Researcher: A phenylalanine sits on a helix at this site, next to a glutamate and close to the start of the chain. The target is an MftR C-terminal domain-containing protein from Actinorhabdospora filicis, and the binder is a nanobody, numbered sequentially along its chain.

Target: MRELAIEDLRLLIGQRIGLEFVIPVALERLRDDPLSAGDLYPGDLLTAVLRVLATFWKAQPALACQLREILADVTDRPTEIADAIEAFSTGR

Starting nanobody: QVQLQESGGGLVQAGGSLKLSCTASGLTSSRSLLGWFRQIARKKREFVASINVSDGSTNYLDSVKGRFIISRDDAKNTLYLQMNSLKPEDTAVYYCAAIEMVLRGGRDVLYLYWGQGTQVTVSS

Structure prediction before any mutation:
């Protein structure tokens, strides 16, 4: 048995496994530190979350609201994060 | 403590069928995802199928959709994987897995559990 770390959350989200379980926990981690990193780069978890399909967010408006609140505090936006934010914000 | 025990593996000819079982004990939360992963030789484990314990919703690896069926018997705490139209590419060690969401210190945390694996070999 093992508690899932940031990299585990990132991988599960990328494979769309268990999003209804993983996304709420990922958002808790991102609220503490939006640039939390798995194995790839600072913000790679946030990027994975932002690229979740729009159908999930439409079904989960409270979670989408939490993500928008987190984004309000993200001032440092490297290219990959900026691109992912734009994709999420345009209703995707 | 969550314990997972697989059974049902074996040798089968291409086009054949096999049904895997996994008994899951010690699950303390209905906020759980049960699933199957497989490890093809010298590769990382890959997701195959999952079922949400609370609402029964399922998800599948694209290459197994329409051939594999995941199901659960709540009364027996048993997870199944019906594998149909098997191909040599499906040869792997199949693992039962559980993701359990547990409240700890006012936060939701996720735990991952694995079974020991059962070999499935599909001959041409």
């Amino acid at each position: 048995m093992r508690e899932l770390a940031i990299e585990d959350l990132r991988l599960l989200i990328g494979q769309r496994i268990g999003l209804e379980f993983v996304i709420p926990v990922a958002l808790e981690r991102l609220r503490d530190d939006p640039l939390s990193a798995g194995d790839l780069y600072p913000g790679d978890l946030l990027t994975a979350v932002l690229r979740v399909l729009a159908t999930f967010w439409k079904a989960q408006p409270a979670l989408a609201c939490q993500l928008r609140e987190i984004l309000a505090d993200v001032t440092d936006r490297p290219t990959e994060i900026a691109d992912a934010i734009e994709a999420f914000s345009t209703g995707r | 403590q969550v314990q997972l025990q697989e059974s049902g593996g074996g040798l089968v000819q291409a086009g054949g069928s096999l049904k895997l079982s996994c008994t899951a004990s010690g699950l303390t939360s209905s906020r759980s995802l049960l699933g199957w992963f497989r490890q093809i030789a010298r590769k990382k484990r890959e997701f195959v199928a999952s079922i949400n314990v609370s609402d029964g919703s399922t998800n599948y690896l694209d290459s197994v959709k329409g051939r594999f069926i995941i199901s659960r018997d709540d009364a027996k705490n048993t997870l199944y994987l019906q594998m149909n139209s098997l191909k040599p590419e499906d040869t792997a060690v199949y693992y039962c897995a559980a993701i359990e969401m547990v409240l700890r210190g006012g936060r939701d945390v996720l735990y991952l559990y694995w079974g020991q694996g059962t070999q499935v070999t599909v001959s041409s």

How do they meet?

Modeller: Every structure and binding outcome here is computed, not measured. The binder's CDR3 runs along the target's first residues, with backbone hydrogen bonds from Leu110 to target Leu4 and from Leu112 to target Arg2. Binder Asn52, Met101 and Leu110 gather around that phenylalanine, Phe21.

Researcher: The first trial combines Ser32Asn, Met101Phe and Tyr111Phe. Ser32 in CDR1 grazes target Phe21, Met101 rests against it, and Tyr111 lies on target Met1 and Glu3. Do these substitutions make the binder less effective?

Modeller: Yes, it is predicted to bind less effectively. No reliable pose emerges, so the loss cannot be traced to one substitution.

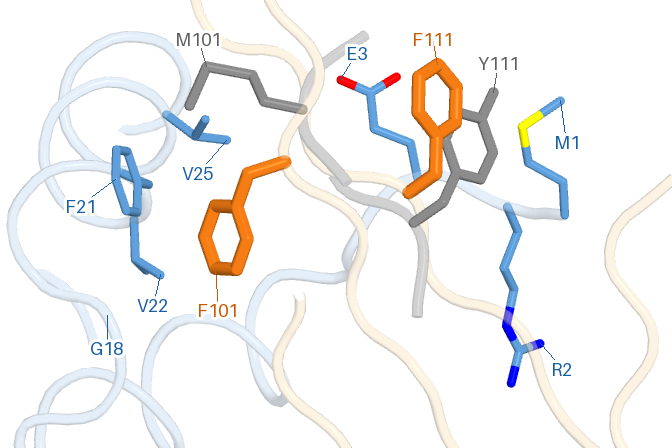
Tyr111Phe and Met101Phe near target Met1, Glu3 and Phe21, with old side chains gray, new ones orange and target residues blue. These views use one predicted model apiece and draw its polar contacts as dashes; the text follows the consensus of the predictions, so the two can differ.

Researcher: What about Met101Phe with Asp55Asn? Asp55 in CDR2 has no lasting target contact. Is binding impaired?

Modeller: Yes, predicted binding is impaired, and the pose is again uncertain. Both trials share Met101Phe, so a rigid ring may fit beside target Phe21 less well than flexible methionine, but neither isolates it.

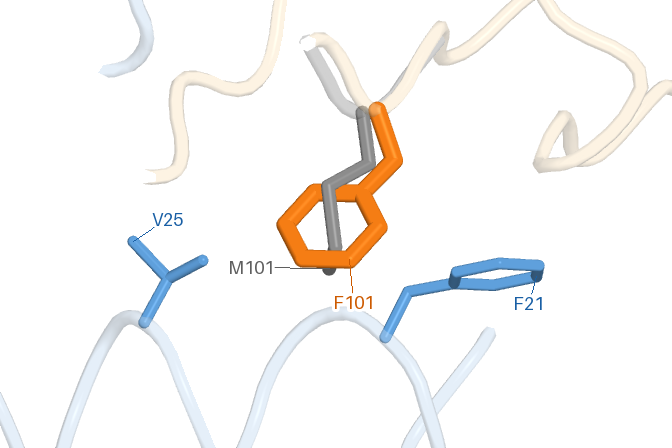
Met101Phe beside target Phe21 and Val25.

Researcher: Ser57 in CDR2 also lacks a steady contact. Does Ser57Ala weaken or strengthen the association?

Modeller: Neither, in the prediction. Alanine stays clear of the target too, so the hydroxyl seems dispensable. The starting nanobody remains the best design so far.

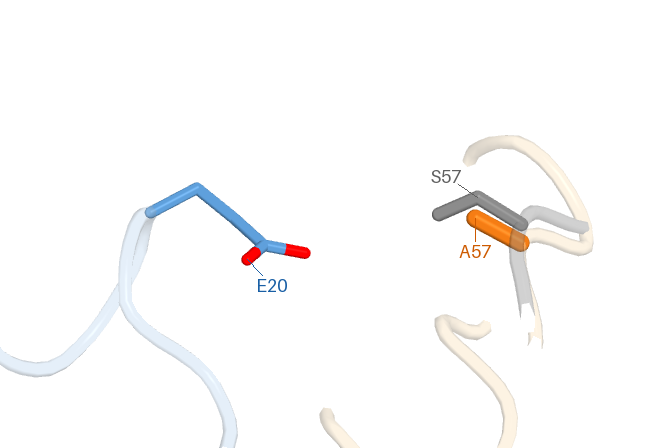
Ser57Ala near target Glu20.

Researcher: Besides its backbone bond, Leu110 nestles among target Leu4, Phe21, Val22 and Val25. Does Leu110Asp make the binder less effective?

Modeller: No, it is predicted to be about equally effective, though the pose shifts. Aspartate keeps the backbone bond, touches Leu4 and Val25, and forms a salt bridge with target Arg29. Binder Phe47 loses target Ile17 and Met101 loses Phe21, while binder Phe37 picks up Phe21 and Leu33 reaches Pro24. The new contacts may offset the lost ones. The substitution is not kept.

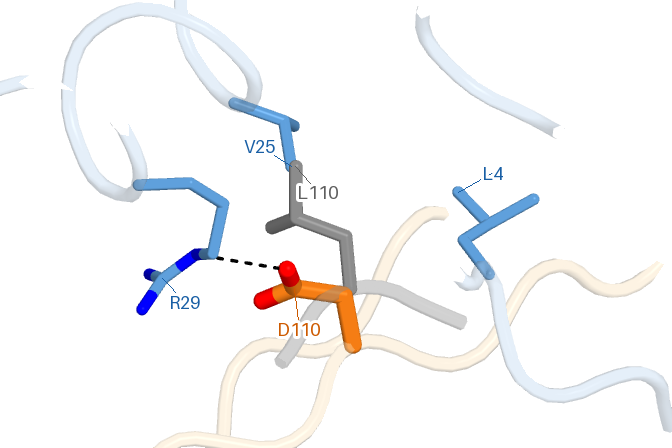
Leu110Asp with target Leu4, Val25 and Arg29, the old binder laid onto the new pose.

Researcher: Now take Asp108Glu, Tyr111Glu and Tyr113Glu in CDR3. Asp108 sits near the like charge of target Glu28, both tyrosines touch target Met1, and Tyr111 also touches Glu3. Do they impair binding?

Modeller: No, modelled binding is left intact. Glu108 brushes Val25 and Glu28, Glu111 lies along Met1, Arg2 and Glu3, and Glu113 hydrogen-bonds to the Met1 backbone. This end of the target seems tolerant of polar side chains, but with no net gain nothing is carried forward.

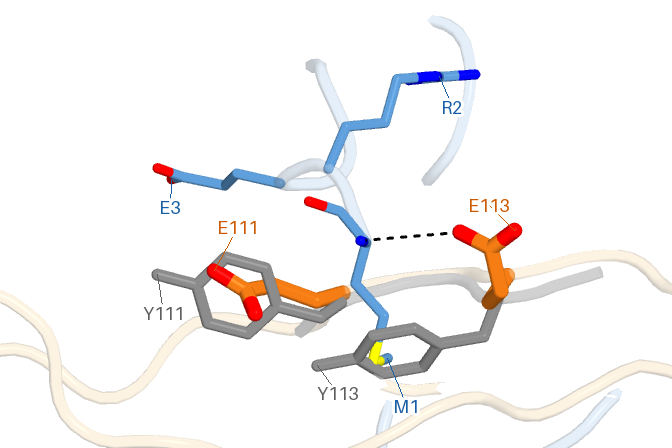
Tyr111Glu and Tyr113Glu beside target Met1, Arg2 and Glu3.

Researcher: Arg107 forms a salt bridge with target Asp32 but lies near target Arg29, and Asp108 faces Glu28. Do Arg107Tyr and Asp108Tyr together weaken or strengthen the association?

Modeller: They are predicted to strengthen it greatly. Tyr107 lightly touches Glu28 and Arg29, while Tyr108 rests on Glu28 and hydrogen-bonds through its backbone to both. This helix face mixes positive and negative charges, and neutral rings probably cover it without the earlier repulsions. The pair shares the credit, and this becomes the best design so far.

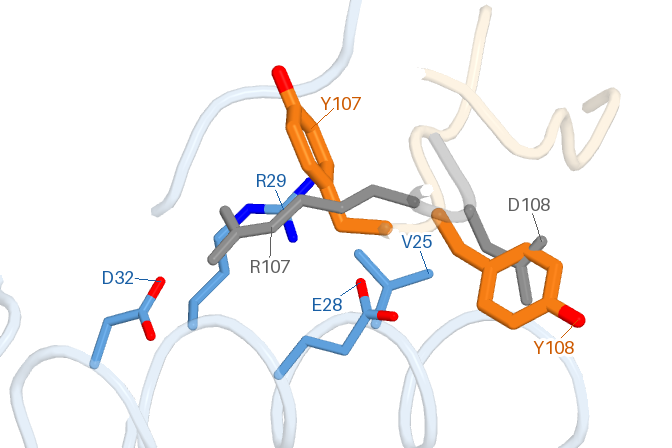
Arg107Tyr and Asp108Tyr against target Glu28, Arg29 and Asp32.

Researcher: On that design, Tyr111 still lies against target Met1 and Glu3. Does Tyr111His make the binder less effective?

Modeller: No, more effective, according to the prediction. Histidine touches the same residues, so the contacts do not explain the gain, though a smaller polar ring may suit the spot beside Glu3. His111 is carried forward.

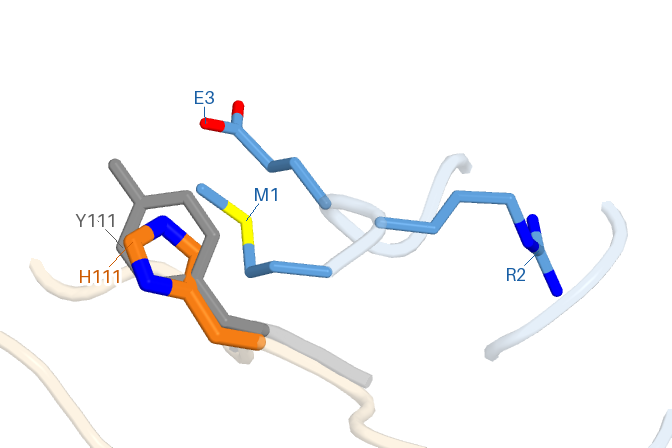
Tyr111His beside target Met1, Arg2 and Glu3.

Researcher: Leu110 still sits among target Leu4, Phe21, Val22 and Val25. Does Leu110Asp impair binding in this newer design?

Modeller: Yes, predicted binding is severely impaired, and no dependable pose is found. Burying a charge among hydrophobic side chains is costly. The starting design shifted to accommodate it, and perhaps the altered CDR3 cannot. A substitution tolerated in one design need not be tolerated in another.

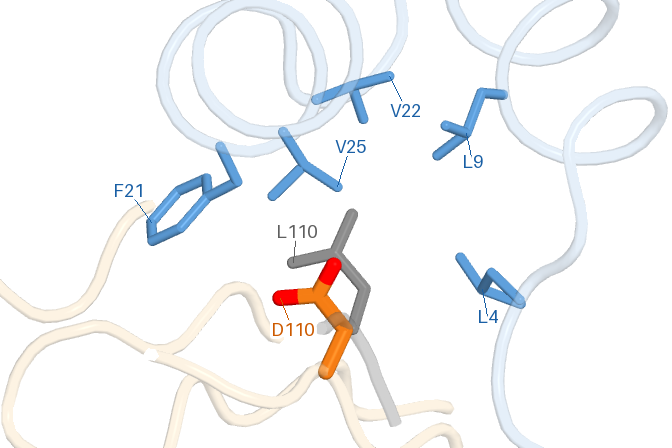
Leu110Asp among target Leu4, Phe21, Val22 and Val25, the variant laid onto the earlier pose.

Researcher: Consider Ser32Asp, Tyr108Arg and Leu110Ile. Ser32 skims target Phe21, Tyr108 holds Glu28 and Arg29, and Leu110 fills the hydrophobic patch. Is the association weaker or stronger?

Modeller: Far weaker in the prediction, with no trustworthy pose. Arginine could repel target Arg29, and isoleucine's branch near the backbone could fit the patch poorly, but the effects cannot be separated.

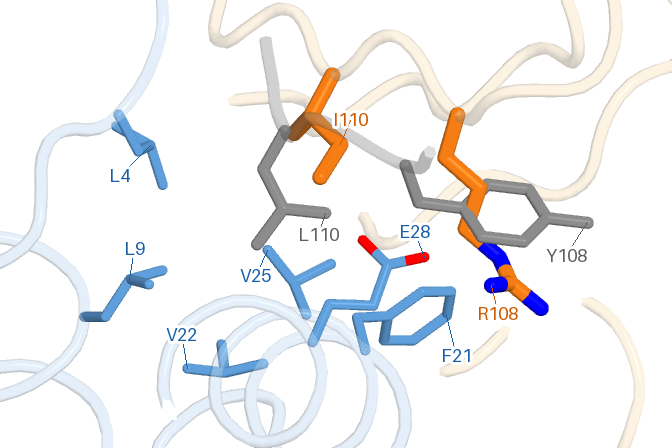
Leu110Ile and Tyr108Arg near target Leu4, Phe21, Val25 and Glu28, the variant laid onto the earlier pose.

Researcher: In the best design so far, Asn52 in CDR2 hydrogen-bonds to target Glu20 and leans on Phe21. Does Asn52Pro make the binder less effective?

Modeller: Yes, it is expected to be less effective. Proline still touches Phe21 but cannot donate a hydrogen bond to Glu20, and binder Leu110 loses its contact with Phe21. Both losses probably contribute.

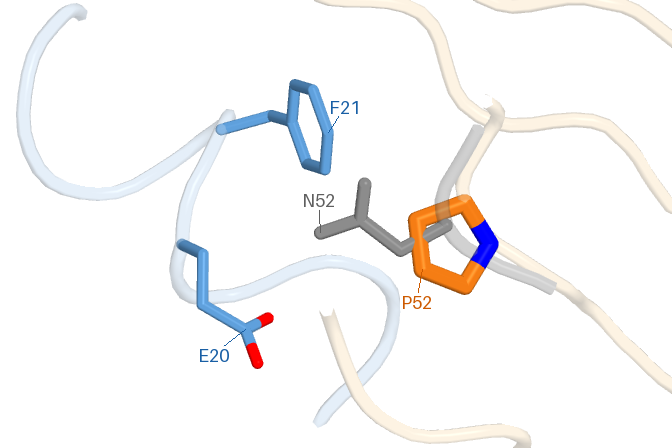
Asn52Pro beside target Glu20 and Phe21.

Researcher: Next come Arg104Gly, Leu110Pro and His111Phe. Arg104 in CDR3 now forms a salt bridge with target Glu3, Leu110 pairs with the Leu4 backbone, and His111 touches Met1 and Glu3. Is binding impaired?

Modeller: Yes, heavily, by the prediction, and the pose is unresolved. Glycine cannot make the salt bridge, and proline lacks the amide hydrogen used in backbone pairing. Either could matter, as could the phenylalanine.

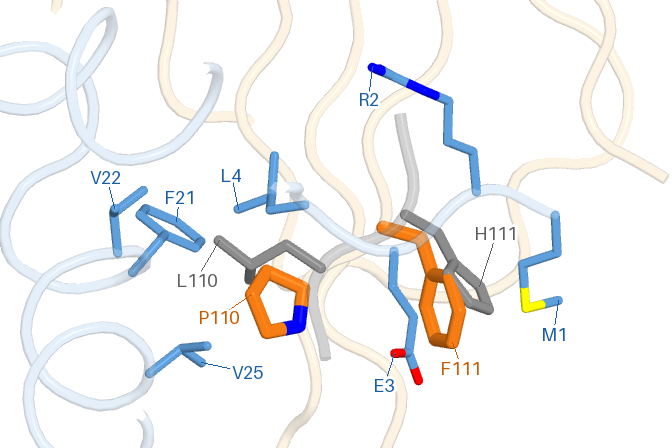
Leu110Pro and His111Phe near target Met1, Glu3, Leu4 and Phe21.

Researcher: With Asn52 bonded to target Glu20 and Ser57 just reaching it, do Asn52Trp and Ser57Lys weaken or strengthen the association?

Modeller: They sharply weaken the predicted association, leaving no credible pose. Lysine might seem a natural partner for Glu20, but tryptophan may be too bulky to take over asparagine's role. This trial cannot judge lysine alone.

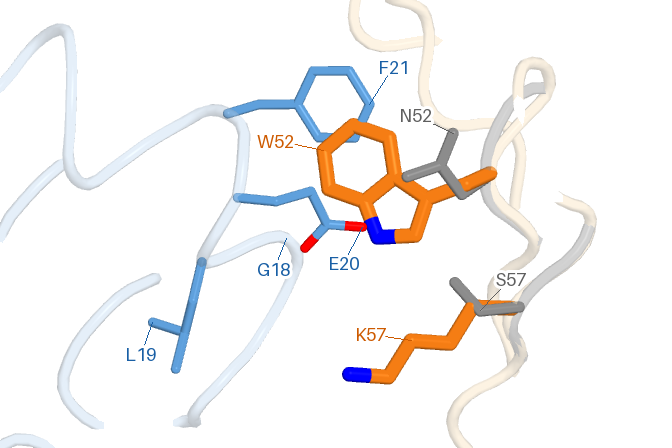
Asn52Trp and Ser57Lys near target Glu20 and Phe21, the variant laid onto the earlier pose.

Researcher: Leu33 in CDR1 now rests on target Phe21, and Ser57 remains at the edge of Glu20. Do Leu33Met and Ser57Glu make the binder less effective?

Modeller: Yes, it is modelled as less effective. Methionine keeps Phe21 and adds target Ile17 and Gly18, while Glu57 makes no lasting contact. Repulsion from Glu20 is a plausible cause, though unproven, and wider contact does not guarantee a better design.

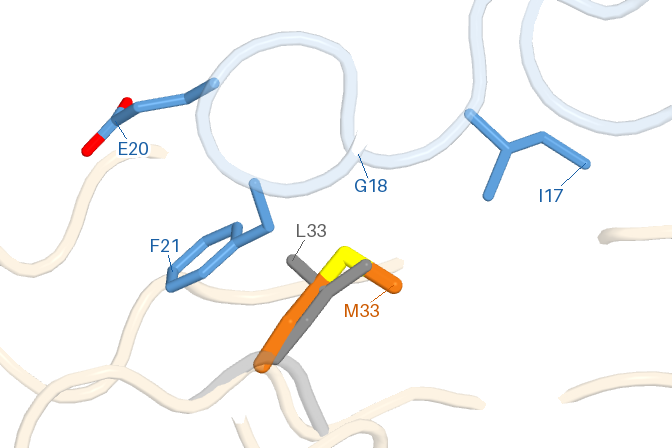
Leu33Met beside target Ile17, Gly18 and Phe21.

Researcher: Leu110 and Leu112 both touch target Leu4 and pair with the target's backbone. Do Leu110Ile and Leu112Trp impair binding?

Modeller: Yes, predicted binding suffers badly, and no pose can be trusted. Both positions stay hydrophobic, which suggests that shape matters here, although either substitution could be responsible.

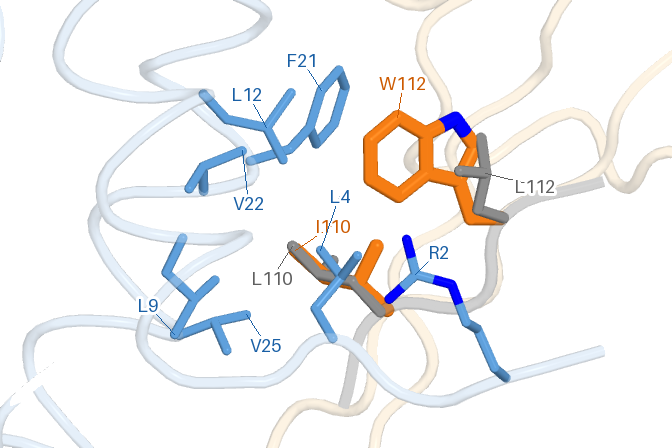
Leu110Ile and Leu112Trp near target Arg2, Leu4, Leu12 and Phe21.

Researcher: What of Ser32Pro with Tyr108Glu? Ser32 is at the fringe of target Phe21, and Tyr108 lies on Glu28. Is the association weakened or strengthened?

Modeller: Greatly weakened in the prediction, without a settled pose. Glutamate would put a negative charge back beside Glu28, and proline may distort CDR1. Their shares are unknown.

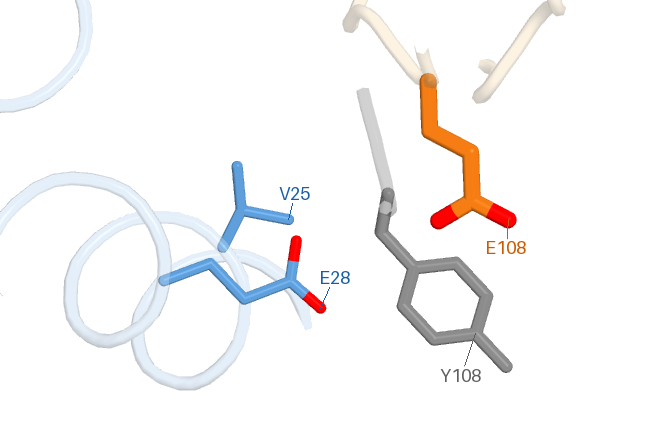
Tyr108Glu near target Val25 and Glu28.

Researcher: Val109 in CDR3 rests against target Glu3. Does Val109Leu make the binder less effective?

Modeller: Yes, the prediction is for less effective binding. Leucine also touches Glu3, so the contacts offer no explanation. Valine's preference for an extended backbone may help next to the paired Leu110.

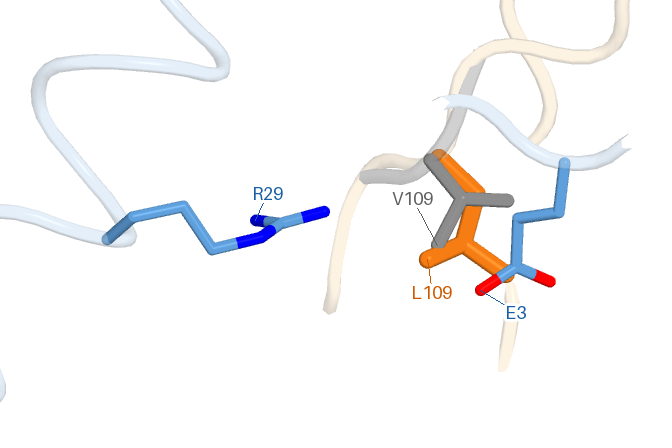
Val109Leu near target Glu3 and Arg29.

Researcher: Take Ser32Val, Asp55Asn and Ser57His. The serines only brush target Phe21 and Glu20, respectively, and Asp55 has no steady partner. Do these substitutions impair binding?

Modeller: No, they improve predicted binding. Asn55 and His57 both hydrogen-bond to Glu20, His57 also lies against it, and Val32 still only skims Phe21. Elsewhere, binder His111 gains a hydrogen bond to target Glu3. Removing a negative charge and adding donors around Glu20 probably helps, though no substitution is isolated. This is now the best design so far.

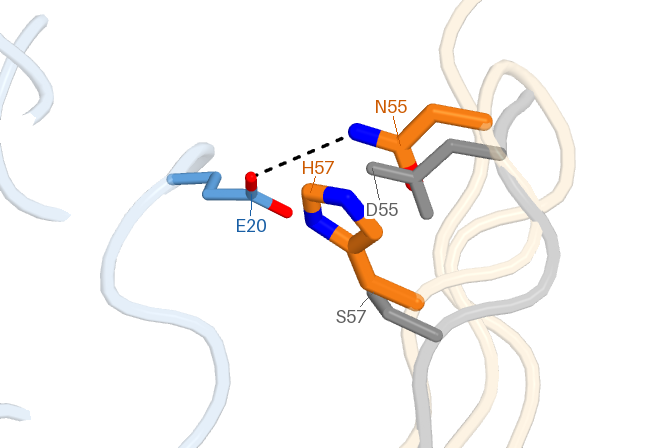
Ser57His and Asp55Asn around target Glu20.

Researcher: From there, consider Asn55Asp, Leu110Pro and His111Tyr. Asn55 bonds to target Glu20, Leu110 holds the Leu4 backbone and the hydrophobic patch, and His111 bonds to Glu3. Do they weaken or strengthen the association?

Modeller: They are predicted to weaken it greatly, and the binder takes a different pose. Asp55 and Tyr111 have no lasting contacts, while Pro110 touches only Val25. Losing the backbone pairing may dislodge CDR3, but the two reversions also remove hydrogen bonds.

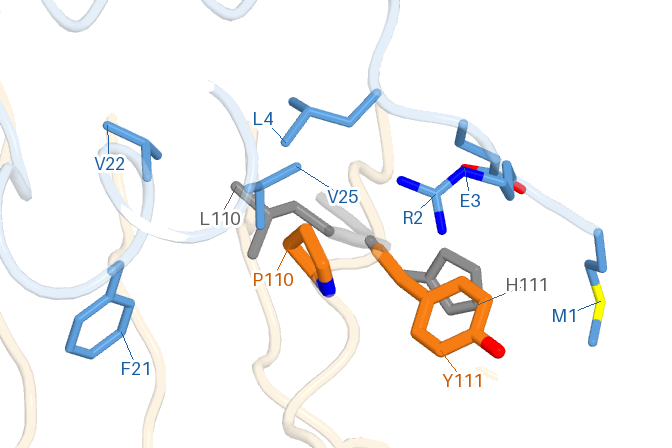
Leu110Pro and His111Tyr with target Met1, Glu3, Leu4 and Val25.

Researcher: Which design comes out best overall?

Modeller: The one carrying Ser32Val, Asp55Asn, Ser57His, Arg107Tyr, Asp108Tyr and Tyr111His. It is predicted to bind far better than the start, and its modelled interface is confident.

Final nanobody: QVQLQESGGGLVQAGGSLKLSCTASGLTSSRVLLGWFRQIARKKREFVASINVSNGHTNYLDSVKGRFIISRDDAKNTLYLQMNSLKPEDTAVYYCAAIEMVLRGGYYVLHLYWGQGTQVTVSS

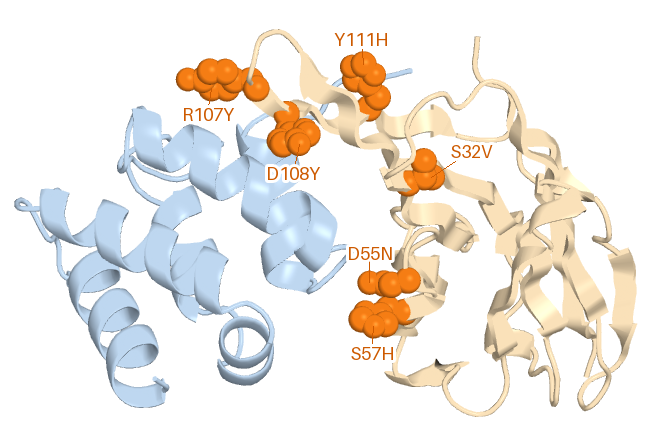
The whole final complex, with the target pale blue, the binder pale orange and side chains that differ from the start as orange spheres.

Researcher: What does this target want from a binder?

Modeller: The predictions favor an extended CDR3 paired with the backbone of target Arg2 and Leu4, with valine at binder position 109 and leucines at 110 and 112. Leu110 fills the patch formed by target Leu4, Phe21, Val22 and Val25. Binder Leu33 and Met101 add hydrophobic cover on Phe21, and framework Phe37 and Phe47 rest on target Ile17.

Around that core, they favor neutral hydrogen-bond donors at binder positions 52, 55 and 57 for target Glu20, tyrosines at 107 and 108 for the helix face bearing Glu28, Arg29 and Asp32, and Arg104 and His111 for Glu3.

They disfavor proline at 52, leucine at 109 and, once CDR3 is improved, aspartate at 110. On evidence from combined substitutions only, they also argue against proline or isoleucine at 110, large rings at 52, 101 or 112, and acidic side chains facing target Glu20 or Glu28.